Client: A methionine on a strand, with histidines nearby, marks my site on urease accessory protein UreE.

Target sequence: MALELTHRLPPNEQTIAHFSLSLTAEERTRSRHYFETAEGQGLYLRLPRGTMLRHGDLLRSSDEVTWVRILAKPEPVMTVMAHTPLDLLRGAYHLGNRHVPLEVKATYLRLSPDPVLRVMLDQLGLHVIETIAPFEPETGAYGHSPAHSHEPEHTRDRQHRP

Starting minibinder: DLEFLQVAYKEFMNFLNTGGFEYAYYPVKAIVSVIEWFMKLPMPKEEIKSYIKLIKKVLKEVKKRKWPEENKERKELMKKALKELLKKLESRL

Here is the predicted structure of the unmutated complex.
Amino acid sequence: MALELTHRLPPNEQTIAHFSLSLTAEERTRSRHYFETAEGQGLYLRLPRGTMLRHGDLLRSSDEVTWVRILAKPEPVMTVMAHTPLDLLRGAYHLGNRHVPLEVKATYLRLSPDPVLRVMLDQLGLHVIETIAPFEPETGAYGHSPAHSHEPEHTRDRQHRP
Amino acid sequence: DLEFLQVAYKEFMNFLNTGGFEYAYYPVKAIVSVIEWFMKLPMPKEEIKSYIKLIKKVLKEVKKRKWPEENKERKELMKKALKELLKKLESRL
Repeated sequence: MALELTHRLPPNEQTIAHFSLSLTAEERTRSRHYFETAEGQGLYLRLPRGTMLRHGDLLRSSDEVTWVRILAKPEPVMTVMAHTPLDLLRGAYHLGNRHVPLEVKATYLRLSPDPVLRVMLDQLGLHVIETIAPFEPETGAYGHSPAHSHEPEHTRDRQHRP
Repeated sequence: DLEFLQVAYKEFMNFLNTGGFEYAYYPVKAIVSVIEWFMKLPMPKEEIKSYIKLIKKVLKEVKKRKWPEENKERKELMKKALKELLKKLESRL
């Protein structure tokens, strides 16, 4: 029998979860969706629309007795390194210009594999490592800006909206 | 640089501790690849020493774990790559 998960709580290492749900970055965008755990337990996610799930998030069942921990499922990624911070910034600029979901760190980037982008990054002199790893792209200003939920707004910069 | 190596080490340990042995190869491969790429440039001895320490730590973990039979070929590939990198790093001290 499937469980309904209706509450999301921030990570808490002291909470013992009954199940873990391992989800890719794309799957963690699905706040109202059916998933199965590795054990075959069915889960209906019924969270507020637009809820973004992060690694370690805890979900609680509607009857409040079952906890599920969200894990970032290892998935194919390209990890991008540069010899200089400026080259890494240039990489991030070009990828952002193409609206690529991107994990941004001080000294590396991550994105989903893309052969065309691989060539572009190589031509920019960046080091690209194809591997299997957790992927947590930046929560985009595009997905969280109030201006995207109704008519365009000229008075607010999306950069001011966390 | 050091940030990515810390992340990759954490990913490696998480795979080992949760039984994800089929995935543990990938962060090790990434660590080796990154260090070899940085070695194309001159680096301070303290940086070389930090990489040696990390590689020995990873190699120790690879050796002490009980690997499933289907992953033993990857275990040996990791050991070989780590030992070869260690030799290269030590030669630069």

Consultant: That is target M81, touched by binder F4 from helix 1 and V34, W37 and F38 from helix 2. All structures and binding outcomes here are computed, not measured.

Client: Should I expect D1S, V7D and A8S to change binding?

Consultant: Yes, the prediction is a change for the better. At the binder's tip, S1 hydrogen-bonds to target T107, where aspartate only packed. In helix 1, D7 hydrogen-bonds to target Y108, which valine merely grazed. Position 8 makes no lasting contact. All three swaps enter the parent sequence, which each candidate is built on and compared with.

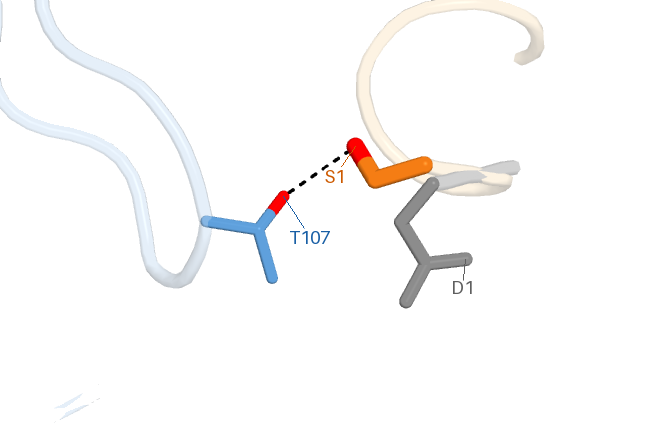
D1S beside target T107, with the old side chain gray, the new orange and target residues blue. In every panel, a dashed line is a polar contact in that particular model; the text follows the consensus of the predictions, so the two can differ.

Client: Would I regret ordering E3L with T18S?

Consultant: Probably; predicted binding gets far worse. In helix 1, E3 hydrogen-bonds to target T107 and the backbone of A106 and T107. Leucine cannot, and just rests against T107. Binder S1 and D7 lose their hydrogen bonds too, and S18 loses threonine's contact with target R69.

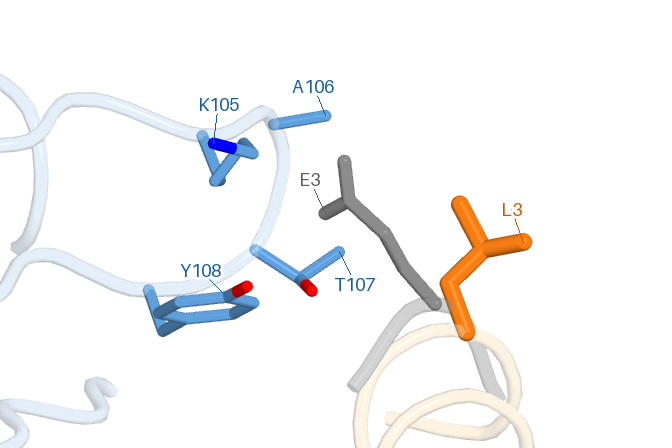
E3L beside target K105, A106, T107 and Y108.

Client: After E3R and Y26M, does binding go down?

Consultant: Yes, sharply in the prediction, with no reliable placement. Arginine probably cannot replace glutamate as a hydrogen-bond acceptor at the target's A106–T107 loop, though removing helix 2's tyrosine from target P74 and I132 may contribute.

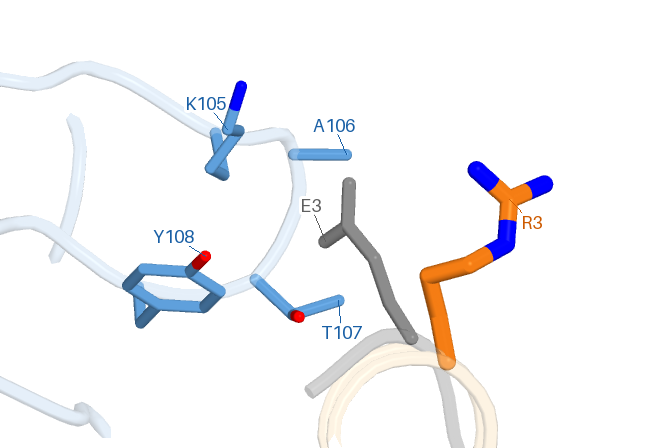
E3R beside the target's K105–Y108 loop.

Client: Which binds more tightly, the parent sequence or a candidate with E11N, Y26S, W37F and F38W?

Consultant: The candidate, as modelled. N11 gives up a salt bridge to target R110, but it and S26 both hydrogen-bond to the backbone of target I132; short polar groups seem to suit this strand. F37 adds target A82 and H83 to tryptophan's M81 and H127 contacts, while W38 reaches M81 and H83, where phenylalanine had lost touch. All four carry forward, and their effects cannot be told apart.

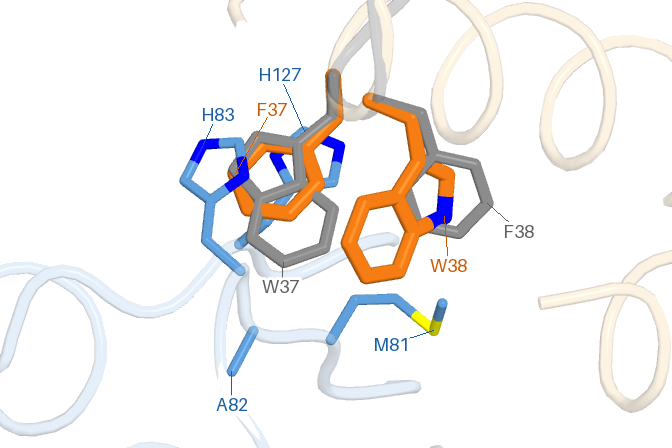
W37F and F38W near target M81, A82, H83 and H127, with the old binder laid onto the new pose.

Client: What would you anticipate from S33D with L41K?

Consultant: A predicted improvement. In helix 2, D33 keeps serine's hydrogen bond to target H127 and adds packing against I129; a short acidic side chain may partner the histidine better. Loop residue K41 touches target H83 as leucine did. Both swaps stay.

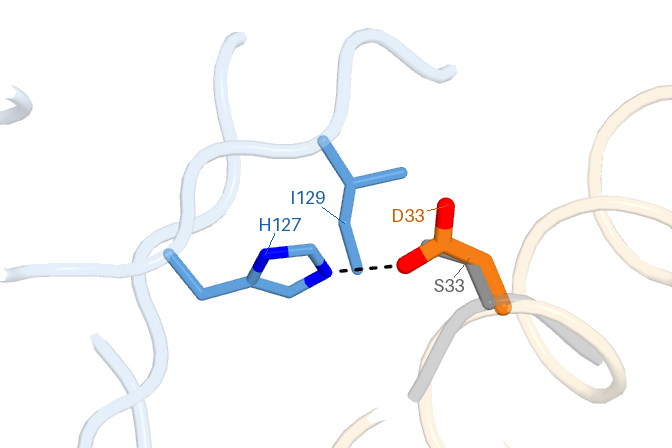
S33D beside target H127 and I129.

Client: Is a candidate with Y23F, F37M and K41Q a stronger binder?

Consultant: No, it is predicted to be much weaker, and the binder shifts. M37 leaves the target's M81 patch for I129, Q41 lets go of H83, and F23 moves from target I132 toward P74. Binder D7's salt bridge moves from target R110 to K105, and N11's backbone bond disappears.

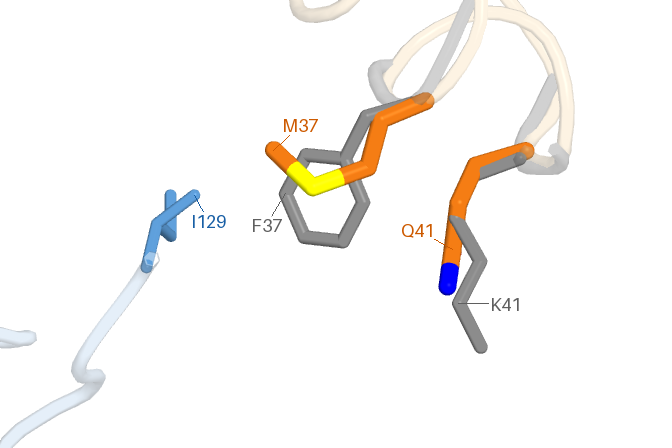
F37M and K41Q with target I129, the old binder laid onto the new pose.

Client: Would E3Q with F4H leave binding intact?

Consultant: No, expect a large loss, with no dependable pose. Glutamine removes the charge facing the target loop, while histidine puts a more polar ring where F4 lies against target T79, M81 and Y108. Either could be responsible.

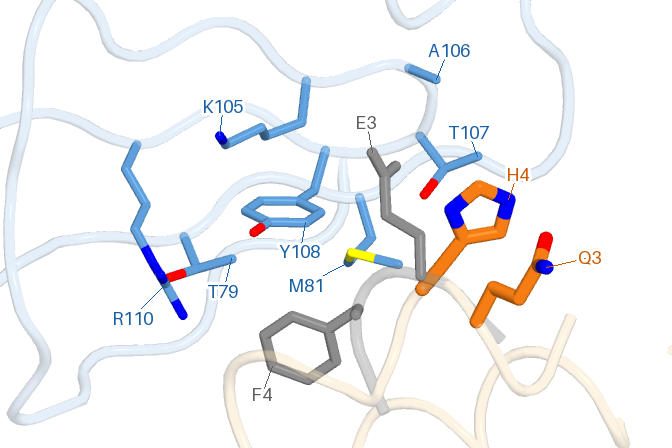
E3Q and F4H on the earlier pose, near target T79, M81, T107 and Y108.

Client: Would I regret ordering E3R, F15L and F37L?

Consultant: Probably; computed binding is far worse and the placement uncertain. Besides E3's hydrogen bonds, the binder gives up two rings: F15 against target P74 and I132, and F37 against the M81 patch. Their effects cannot be separated.

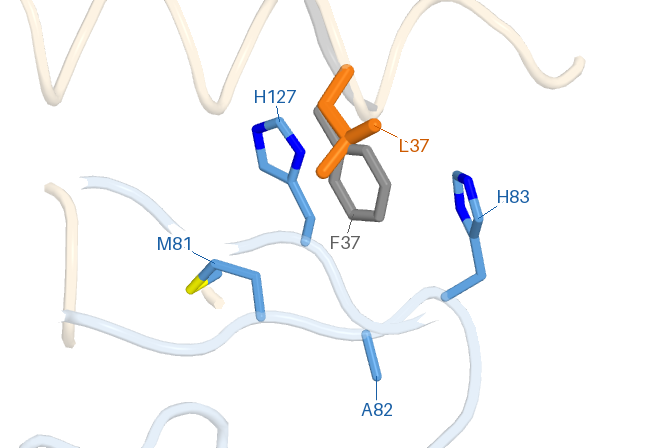
F37L on the earlier pose, near target M81, A82, H83 and H127.

Client: Does binding drop after D7V, A30G, F37L and K40E?

Consultant: Yes, it is predicted to drop steeply, with no settled pose. Valine cannot keep D7's salt bridge to target R110, and leucine lacks F37's flat face. A30 and K40 hardly reach the target, though glycine might loosen helix 2.

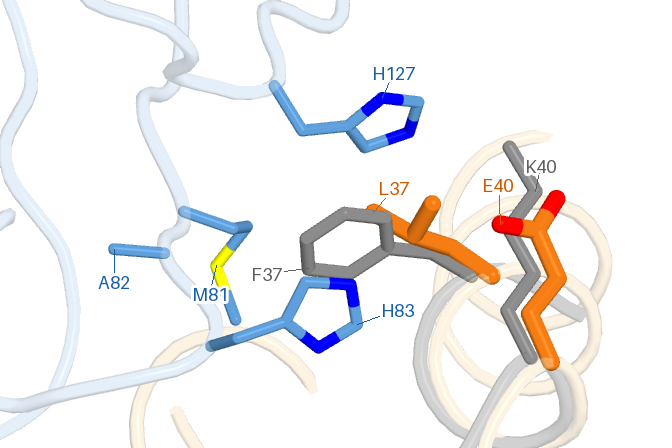
F37L and K40E on the earlier pose, near target M81, H83 and H127.

Client: Which binds better, the parent sequence or one with S1Y, F4N, S26M and V34W?

Consultant: The parent sequence, by a wide predicted margin; the candidate has no trustworthy pose. S1 only skims target T107, but asparagine plausibly forfeits F4's packing, methionine lacks S26's hydroxyl, and tryptophan may crowd target M81 and I129, where valine fits.

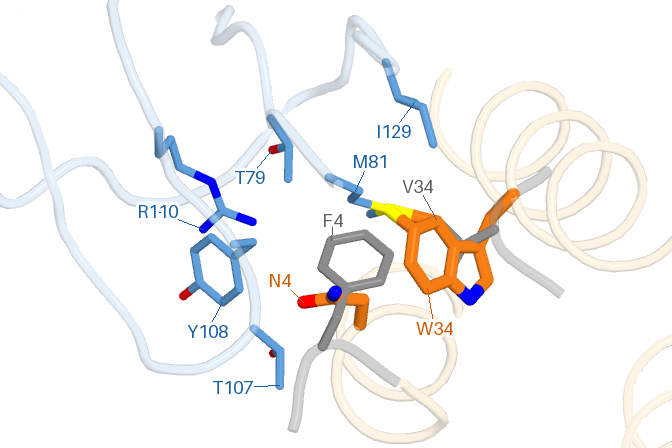
F4N and V34W near target T79, M81, Y108 and I129.

Client: What do you anticipate for Y23E with V34A?

Consultant: Better predicted binding, which the contacts do not readily explain. In helix 2, E23 loses tyrosine's contact with target I132, and A34 keeps target M81 but loses I129. The one gain is binder S1's hydrogen bond to target T107. Both swaps join the parent sequence.

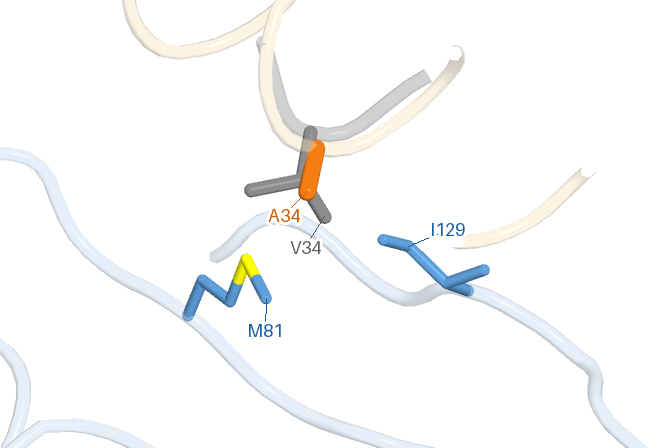
V34A beside target M81 and I129.

Client: Do N11K and D33E make a stronger binder?

Consultant: No, a far weaker one, as modelled. K11 touches target A133 and P134 but loses the I132 backbone bond and brings positive charge near R110, probably causing repulsion. The longer E33 still meets target I129 but loses the H127 hydrogen bond.

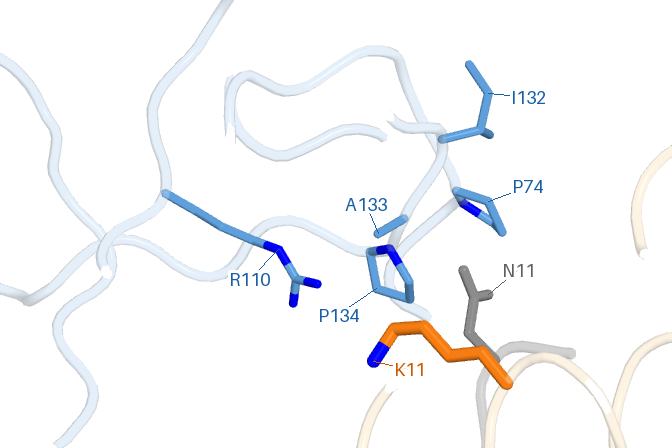
N11K near target R110, I132, A133 and P134.

Client: Should I expect E3K with F4L to change binding?

Consultant: Yes, expect it to be much worse, with no convincing placement. Lysine reverses E3's charge next to target K105 and cannot accept the loop's hydrogen bonds. Leucine may also cover target T79, M81 and Y108 less well than F4's ring.

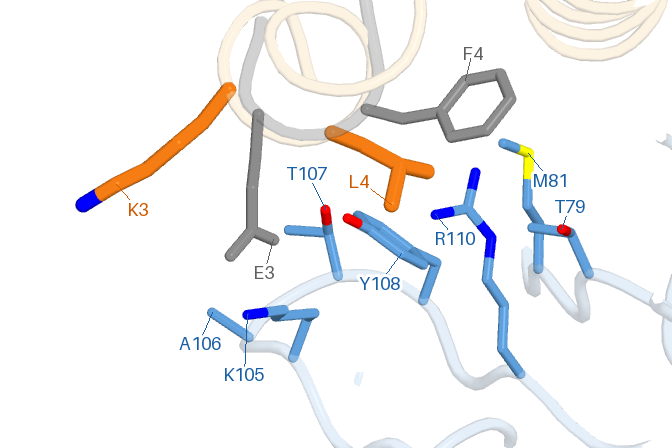
E3K and F4L on the earlier pose, near target T79, M81 and the K105–Y108 loop.

Client: Is A30P with F37Y an order I'd regret?

Consultant: Probably; predicted binding falls a long way. P30 gains packing against target T131 and Y37 adds a bond to target H83's backbone, yet binder S1 and S26 lose hydrogen bonds and F15 leaves target P74. Proline may distort helix 2, though the tyrosine could also contribute.

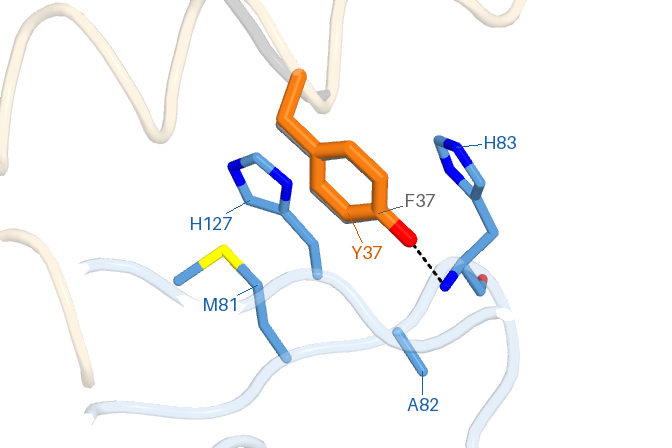
F37Y beside target M81, A82, H83 and H127.

Client: After F15Y and D33S, does binding go down?

Consultant: Yes, the computed decline is large. In helix 1, Y15 keeps target P74 but loses I132, and binder N11 loses its bond to that residue's backbone. S33 retains aspartate's contacts with target H127 and I129, without the charge. Either the added hydroxyl at 15 or the missing charge at 33 may matter.

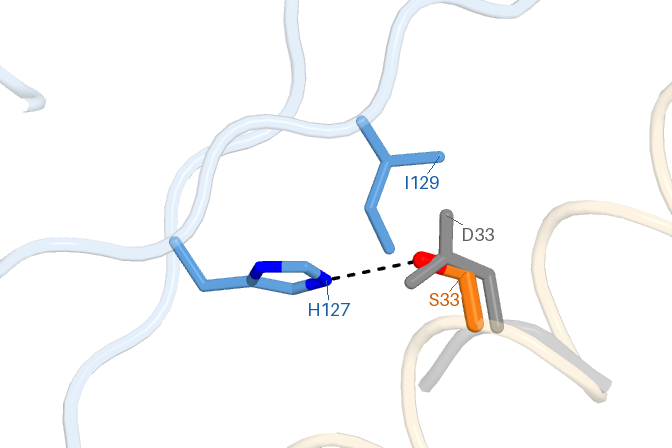
D33S beside target H127 and I129.

Client: Compare a candidate carrying F15G, S26T and D33E with the parent sequence: which binds more tightly?

Consultant: The parent sequence is predicted to. G15 has no side chain to lay against target P74 and I132, E33 again misses the bond to target H127, and N11's backbone bond goes too. T26 keeps serine's bond to target I132 and also touches T131, so it seems the least likely cause.

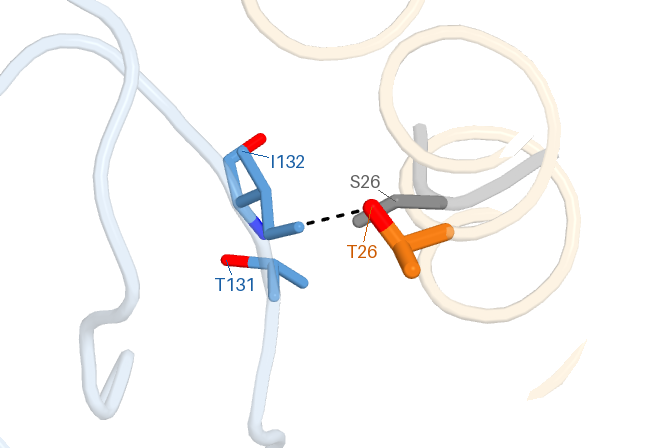
S26T beside target T131 and I132.

Client: What outcome would you anticipate from F4V, F37Y and W38F?

Consultant: A predicted decline. The smaller V4 keeps target M81 and Y108 but no longer reaches T79, and binder S1 loses its bond to target T107. Y37 again bonds to target H83's backbone, and F38 still meets M81. Thinner packing may outweigh the added hydrogen bonding.

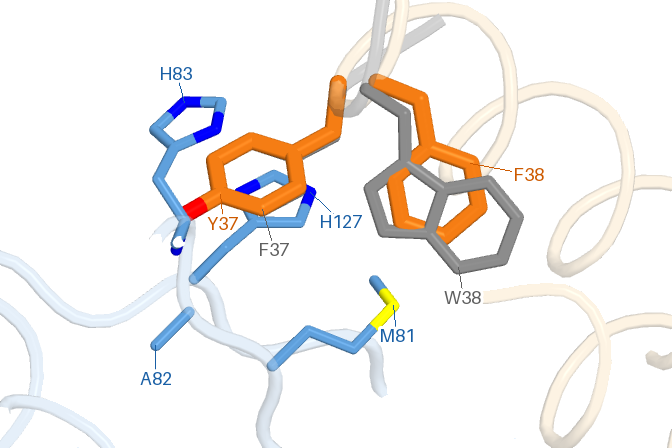
F37Y and W38F beside target M81, A82, H83 and H127.

Client: Which design comes out best overall?

Consultant: The parent sequence as it stands after Y23E and V34A. It also carries D1S, V7D, A8S, E11N, Y26S, S33D, W37F, F38W and L41K. It is predicted to bind far better than the start, with a confidently modelled interface.

Final sequence: SLEFLQDSYKNFMNFLNTGGFEEAYSPVKAIVDAIEFWMKKPMPKEEIKSYIKLIKKVLKEVKKRKWPEENKERKELMKKALKELLKKLESRL

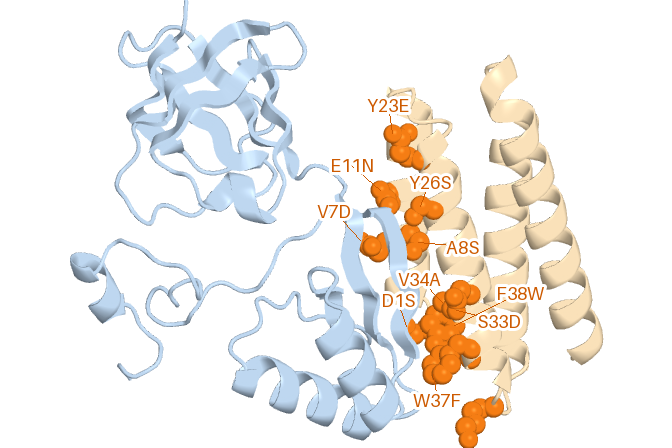
The final complex, with the target pale blue, the binder pale orange and side chains that differ from the start as orange spheres.

Client: So what does this target want from a binder?

Consultant: The swaps come in groups, so each preference is an inference. On helix 1, the predictions favor glutamate at 3 to accept hydrogen bonds from the target's A106–T107 loop, and phenylalanine at 4 against target T79, M81 and Y108. They also favor aspartate at 7 opposite target R110, and phenylalanine at 15 over target P74 and I132.

Around target M81 they favor aromatic F37 and W38 beside a small A34. Short polar side chains complete the interface: binder N11 and S26 for the backbone of target I132, and D33 for target H127.

They argue against replacing binder E3 or F4, putting positive charge near target R110, lengthening D33, adding bulk at 34, or placing proline or glycine within helix 2. At 37, every candidate with leucine, methionine or tyrosine is predicted to bind worse than its parent sequence with phenylalanine.